Client: The target is chemotaxis protein CheW from Methanospirillum: MAVAEAGAPAPIHSISSQSGDEIQVVEFLLEEDQFAINLFDVREIVEYTRITPLPGSARYIKGIIDLRGEITTIIDLKEKMGISAHKKNQEQSRIIVIDSSVTKGKTGILVDDVTTVMSVTTSQIDQKTCDKDDTSYILGIIKQKQGDRESEKTDLIIWLDIPRMLRDLGQ

The starting nanobody, numbered sequentially, is: QLQLVESGGGLVQAGGSMRLSCAASGTNLIYSMGWHRQAPGKQRELVAKIIGGRTEYDDSVKGRFTISRDNTKNTVYLQMNSLKVEDTAVYYCAARVLWDGDKIYWGQGTQVTVSS

Consultant: All structures here are predicted, and the binding outcomes are computed from them rather than measured.

Client: What does Y31V/W99L do? In CDR1, Y31 rests against target L39; in CDR3, W99 grazes target I45, E47 and R94.

Consultant: It is predicted to impair binding. No reliable pose emerges, so lost aromatic bulk is only a possible cause.

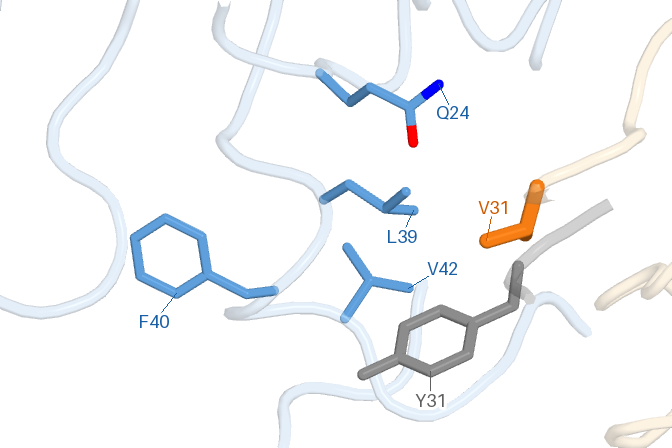
Y31V, with the old side chain gray, the new orange, and target Q24, L39, F40 and V42 blue. These views use one predicted model apiece and draw its polar contacts as dashes; some don't hold up in repeat predictions, and the text doesn't count them.

Client: And Y31M/D58L? It again replaces the tyrosine against target L39, while CDR2's D58 has no steady contact.

Consultant: Predicted binding is greatly impaired. The binder cannot be placed confidently, leaving the reason unclear.

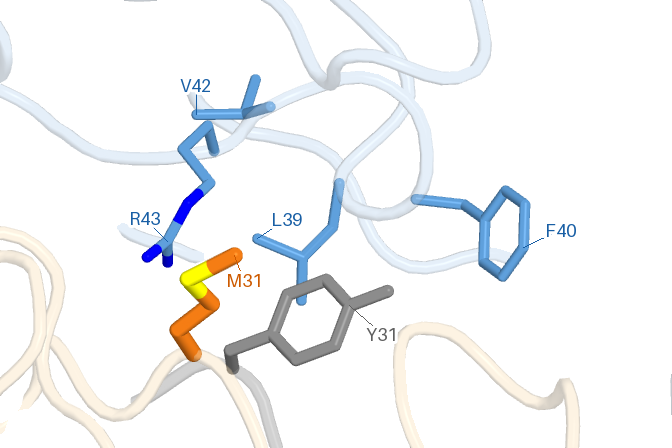
Y31M near target L39, F40, V42 and R43.

Client: How about I51R/G52N in CDR2? I51 lies against target F40, and G52 brushes target Q24, L39 and F40.

Consultant: This is predicted to impair binding. The pose shifts, R51 still meets F40, and N52 hydrogen-bonds to target Q24 and N38. These contacts don't explain the setback.

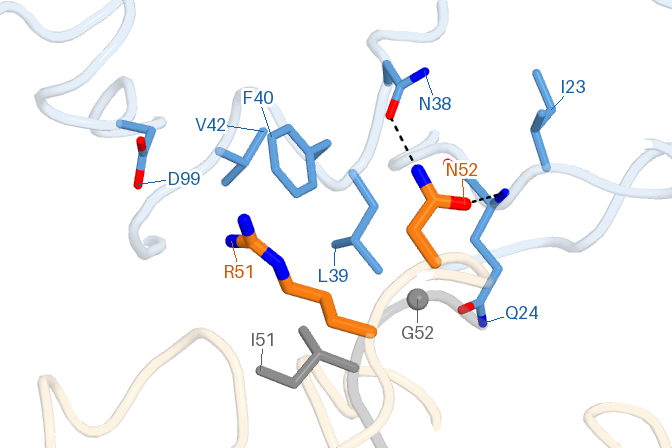
I51R/G52N with target Q24, N38, L39 and F40.

Client: In G53L/D102F, G53 lacks a steady partner, while CDR3's D102 forms a salt bridge with target R43. What happens?

Consultant: Impaired binding is predicted, with no dependable pose. Phenylalanine cannot pair charges with arginine, which may contribute.

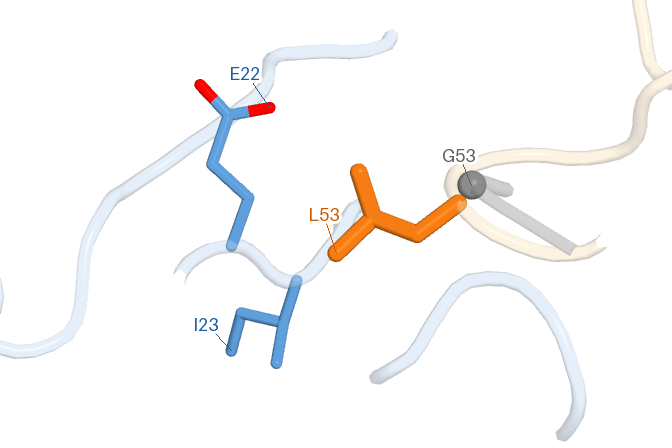
G53L overlaid on the template's pose, near target E22 and I23.

Client: What of Y31K/G101A? Y31 contacts target L39, and G101's backbone hydrogen-bonds to target E44.

Consultant: The pair is predicted to improve binding, and this variant becomes the template. In a shifted pose, K31 hydrogen-bonds to target V42's backbone, A101 packs against target E44, and D102 gains a salt bridge to target R68. Lysine's long, flexible reach to a backbone carbonyl may outweigh repulsion from nearby target R43, though neither mutation is isolated.

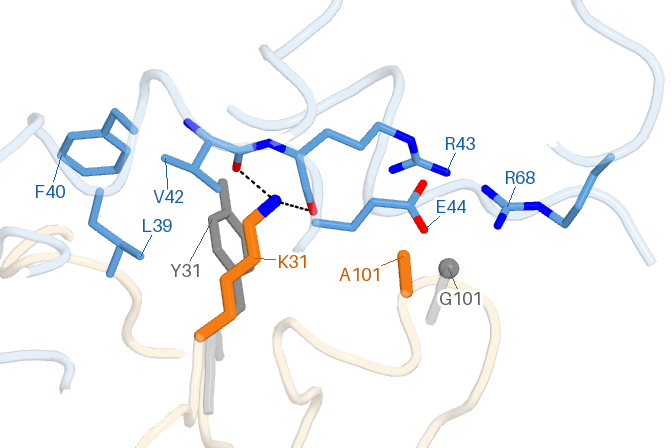
Y31K/G101A with target V42, R43, E44 and R68.

Client: And G52A/K103R? G52's backbone now hydrogen-bonds to target Q24; CDR3's K103 has no consistent contact.

Consultant: Predicted binding improves, so both mutations join the template. A52 keeps that bond and nestles against target L39 and F40, while R103 stays unengaged. The pose shifts, and framework N71 also bonds to Q24. A methyl group plausibly suits this hydrophobic patch.

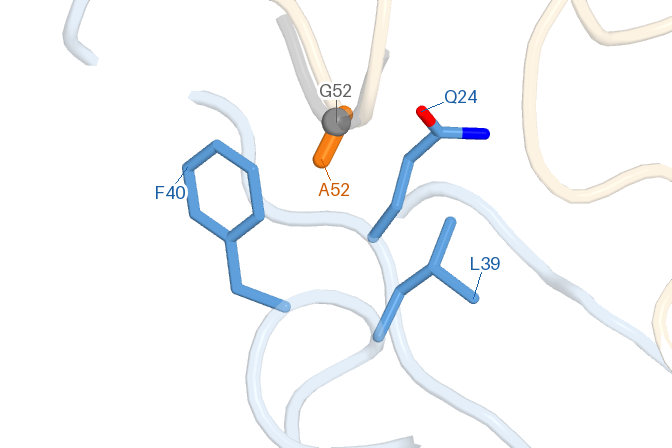
G52A beside target Q24, L39 and F40, with the old binder overlaid on the new pose.

Client: What about W99P/A101G? W99 skims target I45, and A101 sits against target E44.

Consultant: It is predicted to impair binding severely, and no trustworthy pose remains. Earlier templates accommodate G101, so I suspect proline distorts CDR3.

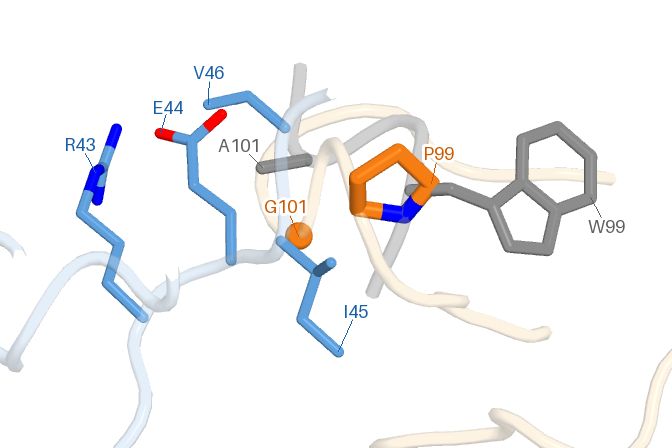
W99P/A101G overlaid on the template's pose, along target R43 to V46.

Client: How does N28T/G53A fare? CDR1's N28 hydrogen-bonds to target T116 and the backbones of T115 and V117; G53 grazes target S17 and Q24.

Consultant: A large impairment of binding is predicted. T28 only brushes that strand, A53 finds no steady partner, and A52 loses its hydrophobic packing. Threonine probably cannot reproduce asparagine's bonding geometry.

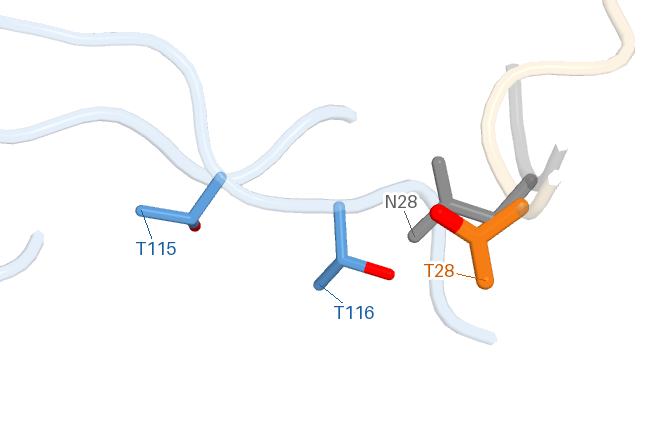
N28T beside target T115 and T116.

Client: And N28Y/G53Q, replacing the same strand-bound asparagine and lightly touching glycine?

Consultant: This too is predicted to impair binding greatly. Y28 loses hold of the strand, and Q53 just reaches target S19. W99 gains packing against target I45 and R94, apparently too little to replace the hydrogen bonds.

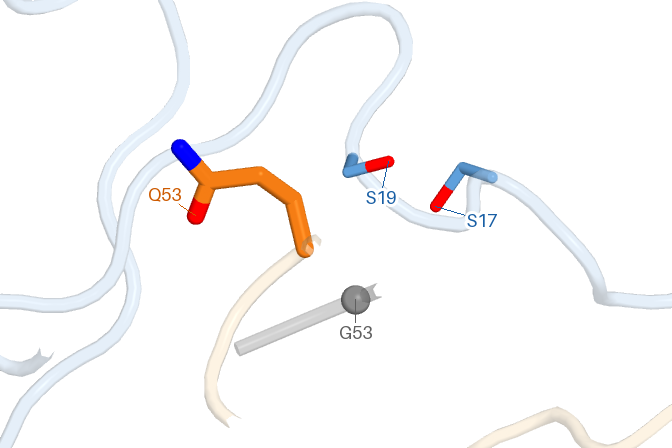
G53Q near target S17 and S19.

Client: What about A52G/W99M? A52 contacts target Q24, L39 and F40, while W99 skims target I45.

Consultant: Predicted binding is essentially unchanged, and the template stays. G52 retains only faint contacts, whereas M99 settles against I45. A loss and a gain may cancel.

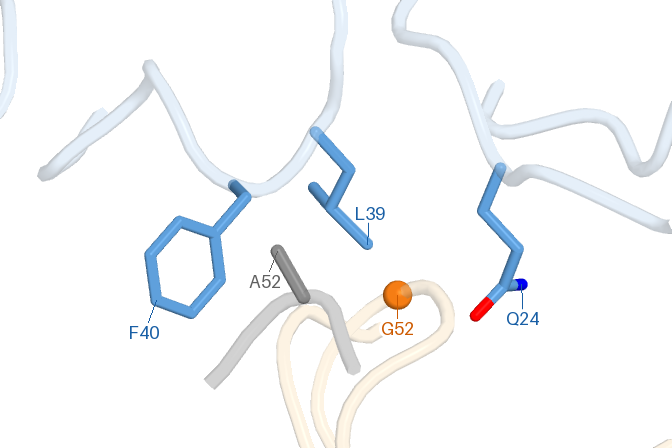
A52G with target Q24, L39 and F40.

Client: In I51E/V97D, I51 rests on target F40, and CDR3's V97 has no regular contact. What is the result?

Consultant: These mutations are predicted to improve binding and enter the template. E51 hardly meets F40, and D97 has no steady target partner. As the pose shifts, however, L29 packs against target V114, and K31 gains packing and a hydrogen bond to the backbone at target L39. The benefit may be indirect.

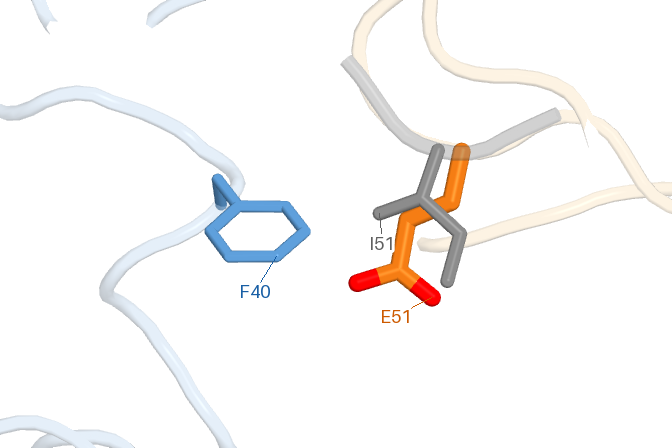
I51E beside target F40.

Client: And N28V/A52K? N28 holds target T115 to V117; A52 engages target Q24, L39 and F40.

Consultant: Binding is predicted to be sharply impaired. V28 keeps only packing against target T116. K52 forms a salt bridge with target D99 and bonds to target V42's backbone, while K31 loses its bonds to L39 and V42. The new lysine may displace the existing one, compounding the losses at the strand.

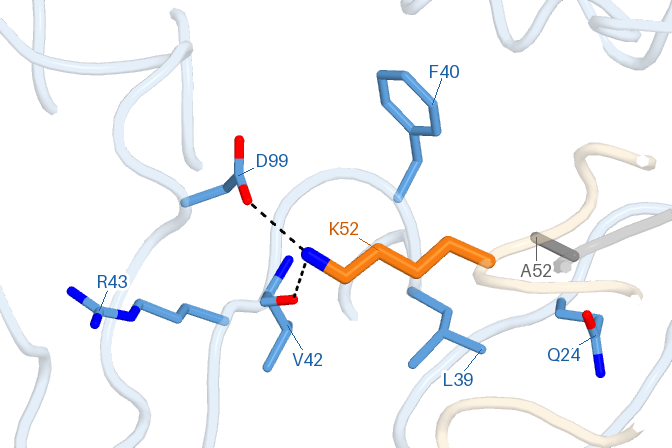
A52K among target L39, F40, V42 and D99.

Client: What does E56T/I104T do? Neither residue, in CDR2 and CDR3 respectively, steadily touches the target.

Consultant: It leaves predicted binding about level, so the template stands. Neither threonine engages the target, which probably explains the tolerance.

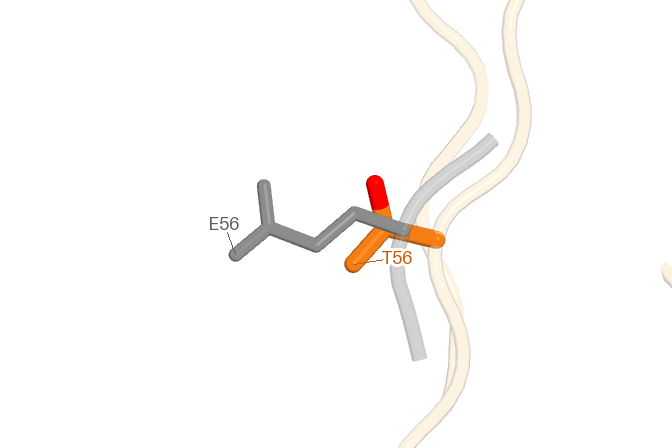
E56T, with no target residue close enough to draw.

Client: How about W99M/A101P? W99 now covers target I45, V46, E47 and R94; A101 meets target R43 and E44.

Consultant: Little change in binding is predicted, and the template is kept. M99 retains I45 and E47, and P101 retains E44, which seems to be sufficient packing.

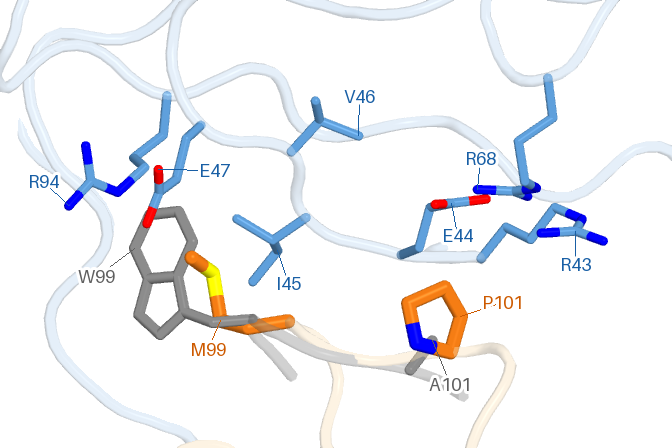
W99M/A101P with target R43 to E47, R68 and R94.

Client: And K31V/E51W? K31 bonds to the backbones of target L39 and V42, while E51 grazes target F40.

Consultant: The variant is predicted to impair binding heavily. V31 packs against L39 and W51 against F40, but valine cannot supply lysine's hydrogen bonds. That loss, or tryptophan's bulk, may be responsible.

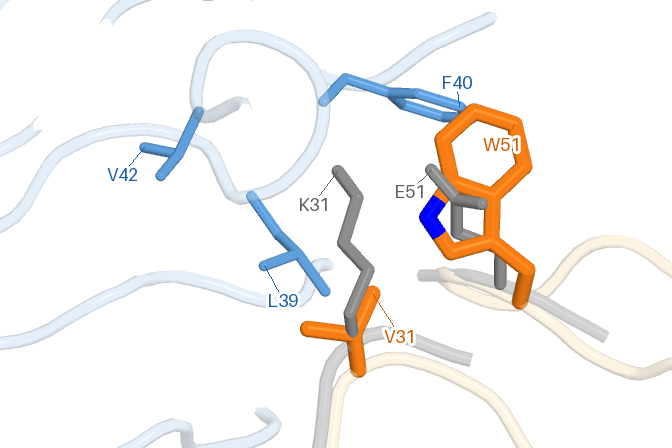
K31V/E51W near target L39, F40 and V42.

Client: What of L29N/E51L? CDR1's L29 lies against target V114 and T116; E51 brushes target F40.

Consultant: Predicted binding is impaired. L51 packs against F40, but N29 scarcely reaches target V117, and N28 loses its strand contacts. Leucine's nonpolar packing at 29 may keep its neighbor in place.

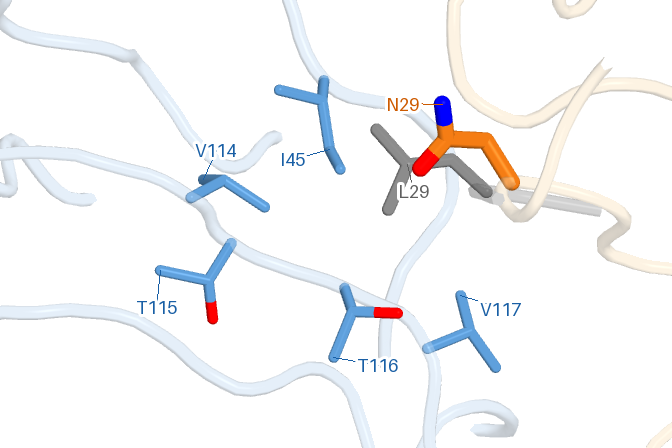
L29N beside target I45 and V114 to V117.

Client: Which design comes out best overall?

Consultant: The template carrying Y31K/I51E/G52A/V97D/G101A/K103R, which has a confidently modelled interface and is predicted to bind far better than the start: QLQLVESGGGLVQAGGSMRLSCAASGTNLIKSMGWHRQAPGKQRELVAKIEAGRTEYDDSVKGRFTISRDNTKNTVYLQMNSLKVEDTAVYYCAARDLWDADRIYWGQGTQVTVSS

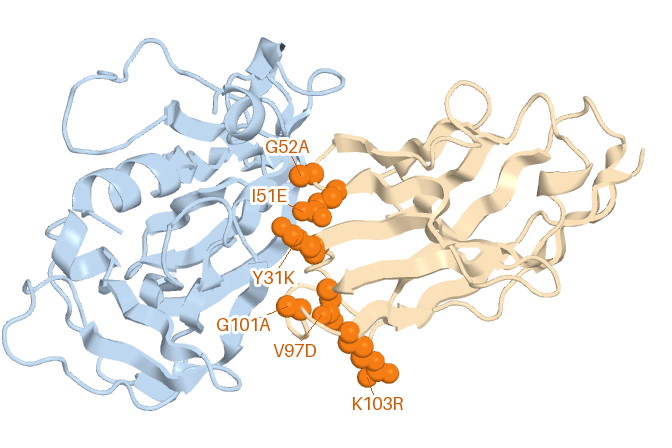
The final complex, with the target pale blue, the binder pale orange and mutated side chains as orange spheres.

Client: So what does this target want from a binder?

Consultant: Because the mutations come in pairs, individual roles are inferred. The predictions favor hydrogen bonds to the target's backbone, supported by nonpolar packing. In CDR1, that means asparagine at 28 and leucine at 29 along target V114 to V117, with lysine at 31 reaching target L39 and V42. In CDR2, a small residue at 52 suits target L39 and F40.

In CDR3, they favor L98 pairing backbones with target I45, tryptophan or methionine at 99, a compact residue at 101, and aspartate at 102 facing target R43 and R68. They argue against proline at 99, and against trading CDR1's hydrogen bonds for hydrophobic contacts or a salt bridge elsewhere.